Q: A glutamate on one of the target's helices faces the nanobody, in a site built from both helix and strand. The target is a DUF7166 domain-containing protein from Staphylococcus, possibly just one domain of it.

Target sequence: MEQEQKDVIQDIYTTLGTTVGDKATEYEHHFKEGHNEWTETVDREQNLQAIIEWAIQQIENNFDGVK

Starting nanobody: QVQLVETGGGLVQPGGSLRLSCAASGFNFRYYSMGWARQVPGKGLEWVSRIFNEGRTNYQDSVKGRFTISRDNAKSTVYLQMNSLKPEDTAVYYCAKIDYDGDVAILLWGQGTQVTVSS

Co-folded model of the target and the binder:
Amino acid sequence: MEQEQKDVIQDIYTTLGTTVGDKATEYEHHFKEGHNEWTETVDREQNLQAIIEWAIQQIENNFDGVK
Amino acid sequence: QVQLVETGGGLVQPGGSLRLSCAASGFNFRYYSMGWARQVPGKGLEWVSRIFNEGRTNYQDSVKGRFTISRDNAKSTVYLQMNSLKPEDTAVYYCAKIDYDGDVAILLWGQGTQVTVSS
């Protein structure tokens, strides 16, 4: 396994581990485009959904044949 | 490669309605949040709405109750139904695929479609 792929797996593992222990009920999601920045306040269910989407994205982008 | 194509813009009177469409290709659409943003003349880019892959939605306050975002995963298409349009809604509207870079959402944009609300 390439070091970059190991780093991706470590990032997913760490993020999921942090998420398992997180009990907050309100989260800020930060968006960025050029010089524009804004935030969206989301509930816990939306935050969990975004983390799942992120993890799928990391797998798709860094490992061949996953789809 | 990722392609986003917005359609449905045009000229409309205040109080009118428009429905924007965004055809997406080049990625596994059903796993990604999608959204709409708008570029108002003389101002920066303004976020409008997000729809998560499972269908939950968020809206900026100024459009809540007037705009409805929706998606059809079978057609890889996002929609924005805009009702009760106001001159302040005049902008180029962009469809966005939401990617993440760490804890920051990075947006990939289409070419945009012009909406003009004027009497």

How do the two meet?

A: Every structure and outcome here is a computed prediction, with nothing measured at the bench. Numbering runs sequentially along each chain, not by an antibody scheme.

That glutamate is target E53, which hydrogen-bonds to binder S33 in CDR1. CDR2 meets a polar patch including target E40, E45, Q46 and Q49. CDR3 reaches from the target strand at H30 to K32 across to helical W54 and Q57, while framework W47 rests against target W38.

Q: What does I106T, in the binder's CDR3, do?

A: It scores far above the start and becomes the running best. Isoleucine only grazes target K32, and threonine grazes K32 and E33. A small polar side chain may suit these charged neighbours, though such light contact hardly explains so large a gain. Elsewhere, binder D99 gains a hydrogen bond to target Q57 and binder R56 a salt bridge to target D43, while binder N53 lets go of target E53.

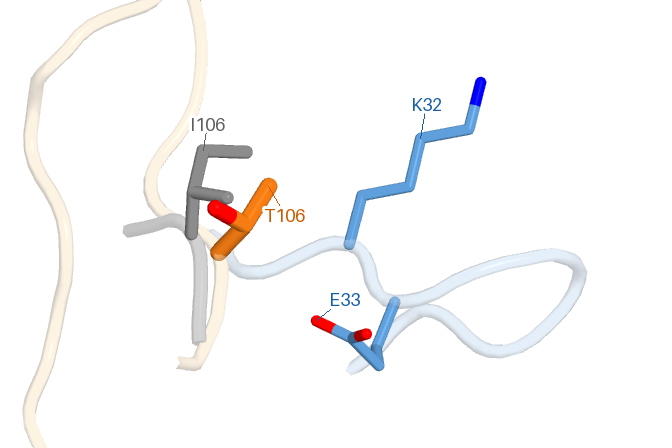
I106T, with the old side chain in gray, the new one in orange, and target K32 and E33 in blue. Each close-up shows one of several predicted models, with close polar atoms joined by dashes; only those that persist from model to model count as bonds in the text.

Q: And L107N, next door?

A: Predicted binding is greatly reduced, so leucine stays. It lies against target W38 and makes a backbone hydrogen bond to target E33. With asparagine, the nanobody cannot be placed reliably. A polar amide is probably a poor replacement for a hydrophobic group beside the indole ring.

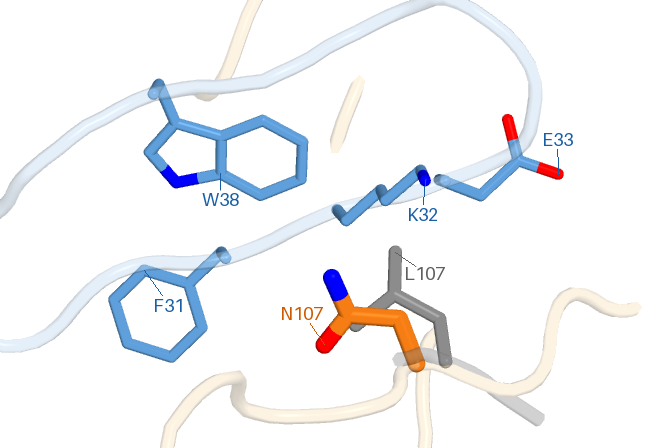
L107N beside target F31, K32, E33 and W38.

Q: How does S33H in CDR1 fare?

A: It scores far below the running best. Serine holds target E53 through both backbone and side-chain hydrogen bonds, whereas the histidine variant has no dependable bound position. The ring may be too bulky for a spot that fits a hydroxyl.

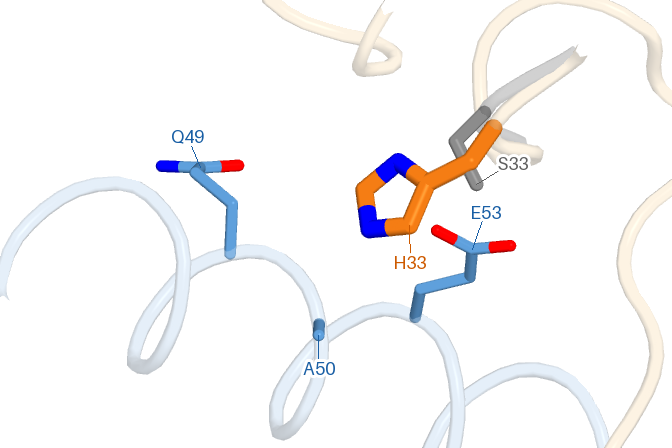
S33H laid onto the earlier design's pose, with target Q49, A50 and E53.

Q: What about Y32F together with S33N?

A: The modelled interaction gets much weaker, and neither is kept. Binder Y32 lies against target E53 and Q57 and hydrogen-bonds to E60. Phenylalanine lacks its hydroxyl, and asparagine may disturb the bonds serine makes to target E53. There is no trustworthy structure of the pair, and either substitution could be responsible.

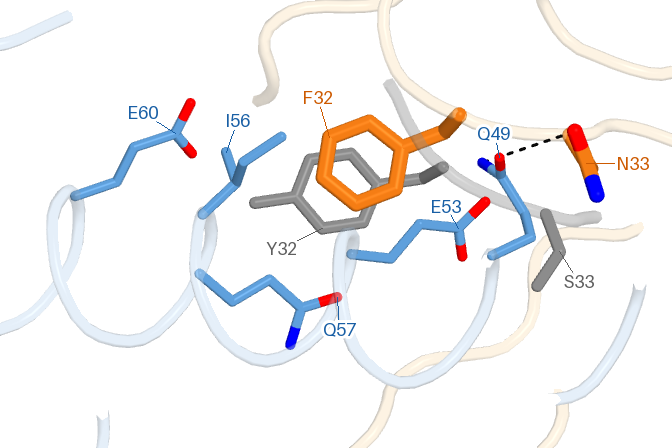
Y32F and S33N with target Q49, E53, I56, Q57 and E60.

Q: What happens with Y100N in CDR3?

A: This round scores far below the running best. Tyrosine nestles against target E53, W54 and Q57, with a backbone hydrogen bond to Q57. The variant's placement is uncertain, plausibly because asparagine cannot cover that stretch of helix as an aromatic ring does.

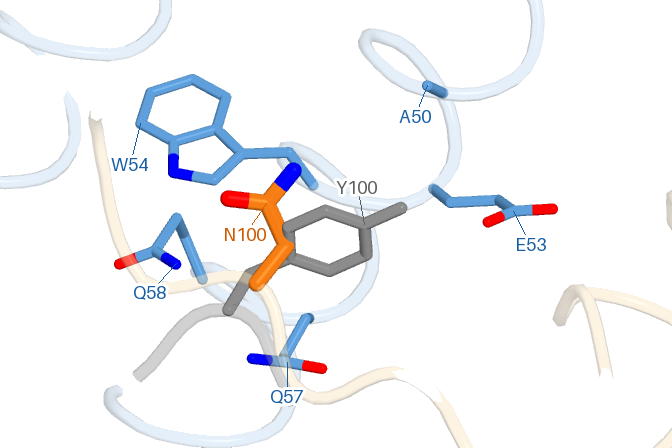
Y100N with target E53, W54, Q57 and Q58.

Q: And R56S in CDR2?

A: Predicted binding is improved, and S56 joins T106 in the running best. Arginine forms salt bridges with target D43 and E45. Serine trades them for a hydrogen bond to target Q46, and binder L107 regains contact with target F31. Those salt bridges may be worth little once the cost of ordering and desolvating a long side chain is paid.

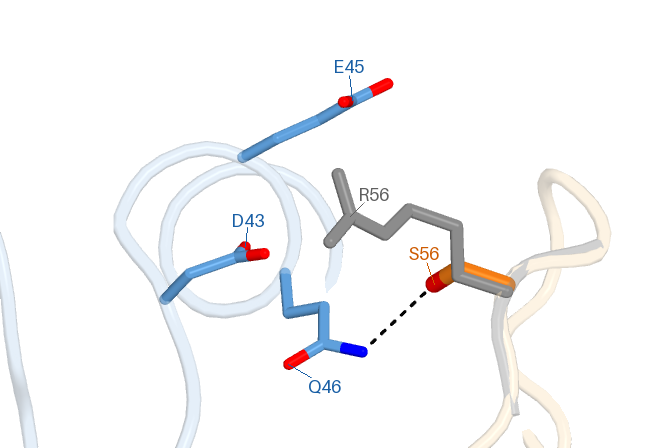
R56S with target D43, E45 and Q46.

Q: What comes of E54N in the same loop?

A: Predicted binding is essentially unchanged, so the running best keeps glutamate. Asparagine replaces a like-charge approach to target E45 with a hydrogen bond and still touches target Q49. However, binder L45 loses contact with target W38, and binder L107 with target F31, which may offset any benefit.

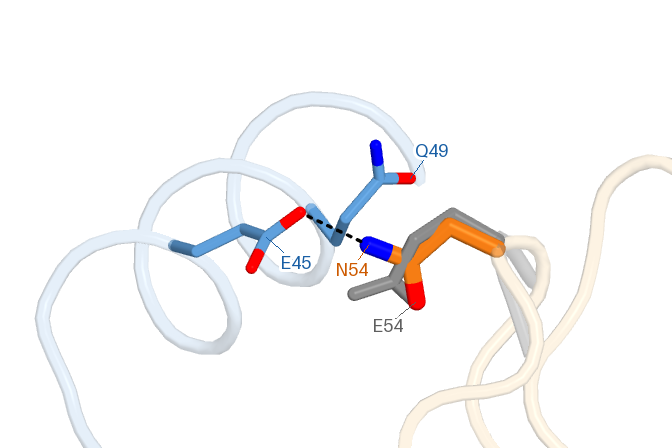
E54N with target E45 and Q49.

Q: How about F52Y, also in CDR2?

A: The modelled interaction gets much weaker, and phenylalanine stays. Either ring sits against target Q46. Binder N58 gains a hydrogen bond to target E40, but binder L45 leaves target N36 and binder R50 loses its bond to target H29. Accommodating the extra hydroxyl may shift the wider interface.

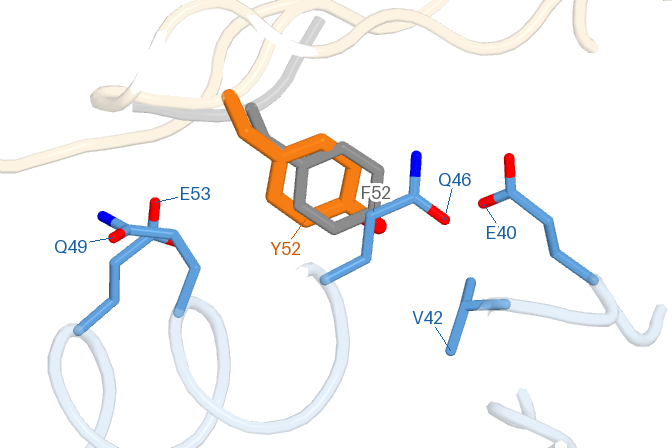
F52Y with target E40, V42, Q46, Q49 and E53.

Q: What does N58E do, further along CDR2?

A: It scores far below the running best. Asparagine rests against target E40 and hydrogen-bonds to target Q46. No reliable arrangement emerges for the variant, and the likely cause is a negative charge placed right beside target E40.

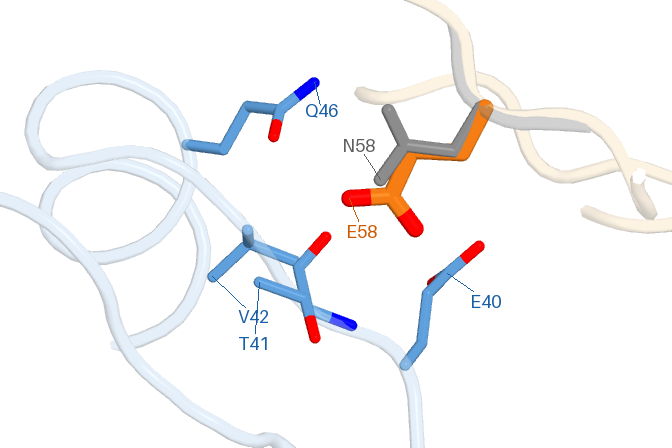
N58E laid onto the earlier design's pose, with target E40, T41, V42 and Q46.

Q: And E54N combined with A105P in CDR3?

A: The modelled interaction gets stronger, and both substitutions are carried forward. Binder N54 again hydrogen-bonds to target E45. Alanine pairs backbone to backbone with target H30 and K32, while proline, lacking an amide hydrogen, keeps only the K32 bond and still touches target F31. Binder R50 exchanges its contacts with target H29 and F31 for a salt bridge to target E53.

Since E54N alone makes no clear difference, the gain seems to need proline, by itself or together with N54. Its ring may hold CDR3 in a suitable shape.

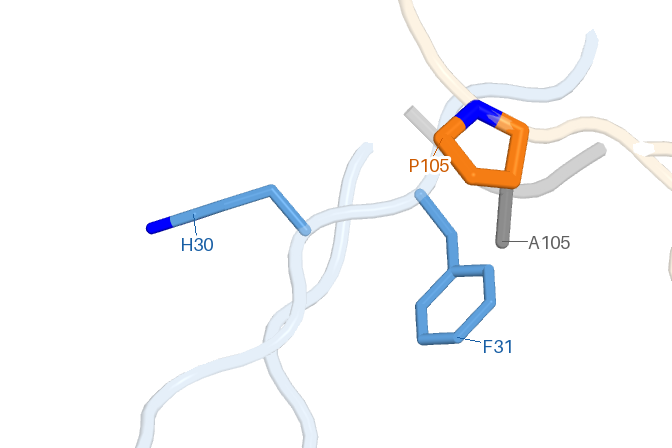
A105P with target H30 and F31.

Q: What about Y31F in CDR1?

A: It scores about level with the running best, which retains tyrosine. Both rings lean on target I56, so the hydroxyl appears to add little.

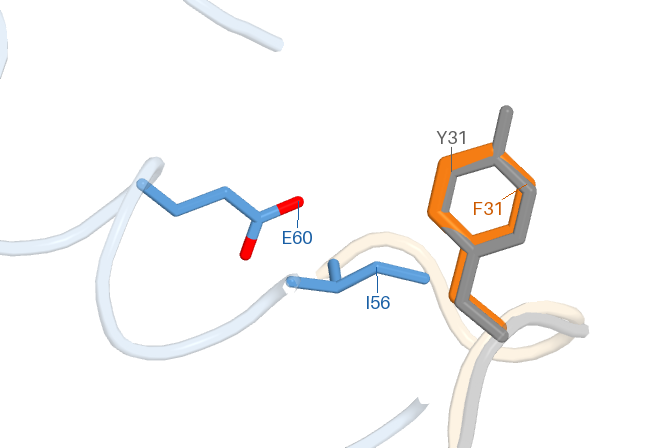
Y31F with target I56 and E60.

Q: How does I98K in CDR3 turn out?

A: Predicted binding is reduced, and isoleucine stays. Both side chains reach target F31, but with lysine, binder P105 loses its contact with that ring. A charged group is probably less welcome at this hydrophobic spot.

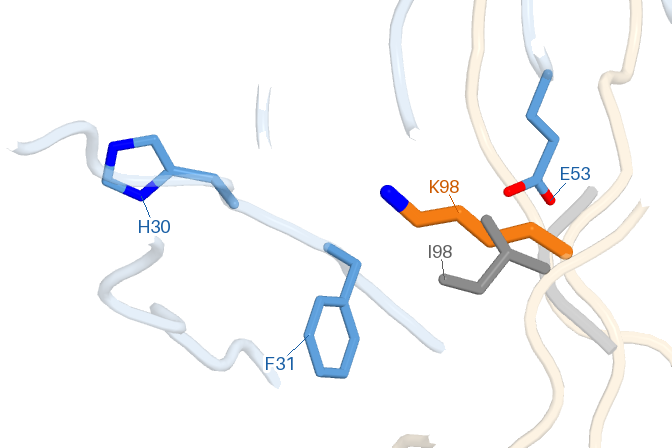
I98K with target H30, F31 and E53.

Q: And D101N in that loop?

A: The modelled interaction holds roughly steady, and the substitution is not adopted. Aspartate merely brushes target Q57 and N61, and asparagine only Q57, so the charge seems unimportant here. Binder D99 loses its hydrogen bond to target Q57 at no evident cost.

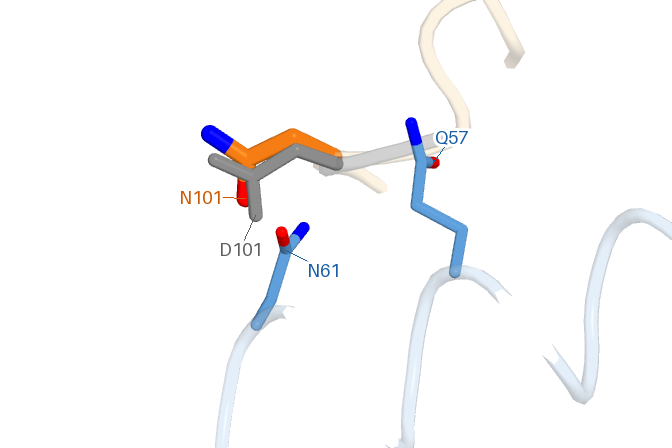
D101N with target Q57 and N61.

Q: What happens with N53S in CDR2?

A: It scores above the running best and takes its place. By this round, asparagine only skims target Q49. Serine hydrogen-bonds to target Q49 and E53 and settles against E53 with a backbone bond as well, suggesting that the shorter side chain lets the loop sit closer. Binder Y100 also gains a backbone bond to target Q58, while binder L45 loses contact with target E33 and N36.

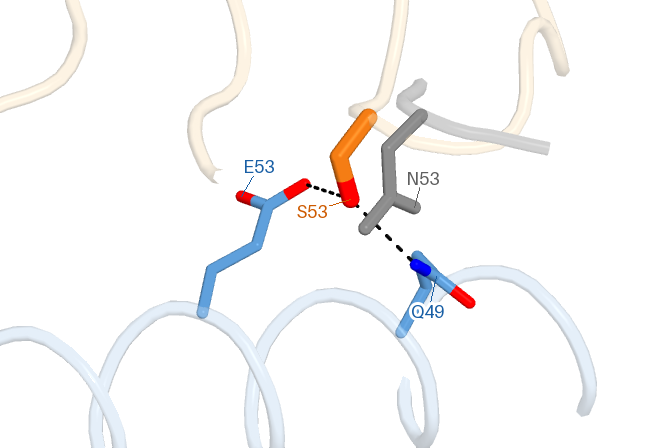
N53S with target Q49 and E53.

Q: How about V104T in CDR3?

A: Predicted binding is about the same, so valine remains. The two side chains are similar in shape and both lie along target H30, F31 and K32, where shape may count for more than polarity.

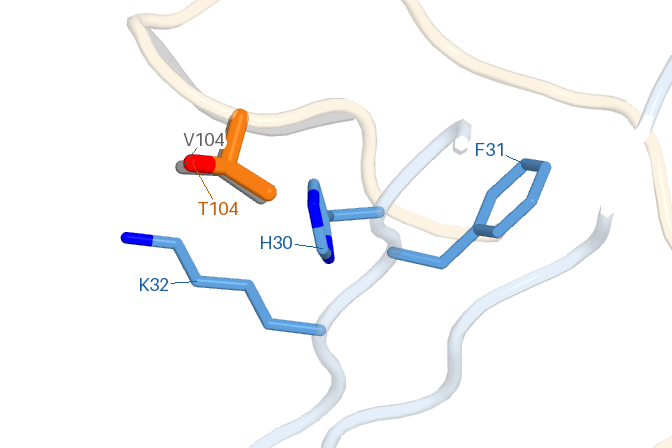
V104T with target H30, F31 and K32.

Q: What does R50Y in CDR2 do?

A: It scores below the running best, and arginine is retained. Arginine touches target F31 and forms salt bridges with target E40 and E53, whereas tyrosine finds no lasting contact. Binder T57 also loses a backbone bond to target Q46. Removing the positive charge between the glutamates probably explains the drop.

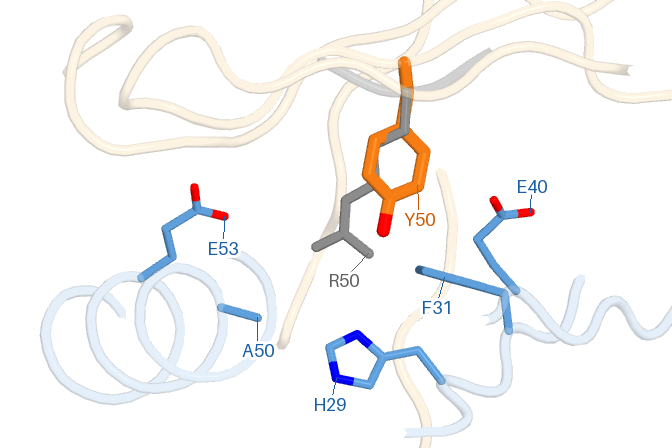
R50Y with target H29, F31, E40, A50 and E53.

Q: Which design ranks highest overall?

A: The one carrying N53S, E54N, R56S, A105P and I106T. It scores far above the start, and its interface is predicted with confidence.

Its sequence: QVQLVETGGGLVQPGGSLRLSCAASGFNFRYYSMGWARQVPGKGLEWVSRIFSNGSTNYQDSVKGRFTISRDNAKSTVYLQMNSLKPEDTAVYYCAKIDYDGDVPTLLWGQGTQVTVSS

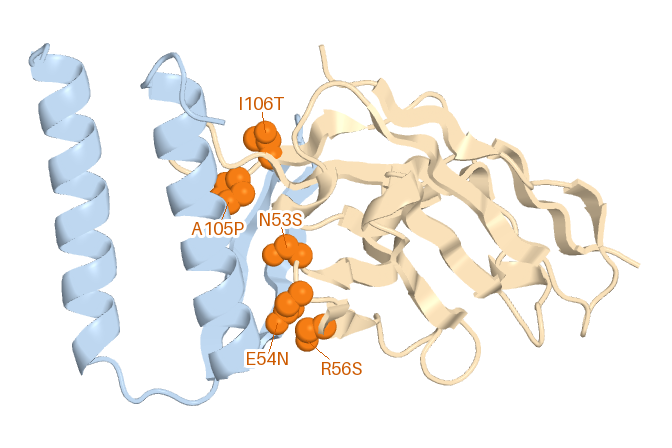
The final complex, with the target in pale blue, the binder in pale orange and side chains that differ from the start as orange spheres.

Q: What does this target want from a binder, then?

A: The predictions favor small hydroxyl side chains at binder positions 33 and 53 to hydrogen-bond with target E53, and arginine at 50 to bridge target E40 and E53. Near target Q46 they favor the neutral, polar binder residues S56 and N58, so an acidic surface does not call for positive charge everywhere.

Around that polar core, they favor binder F52 and Y100 against helical surfaces, with Y32 reaching target E60. On the strand side, they favor hydrophobic I98 on target F31 and L107 on target W38, supported by proline at binder 105, tested only alongside N54, and threonine at 106.

Binder positions 31, 54, 101 and 104 tolerate the substitutions tried. The predictions argue against larger side chains at 33, an added hydroxyl at 52, an acid at 58, lysine at 98, tyrosine at 50, and a small amide in place of the packing side chains at 100 and 107.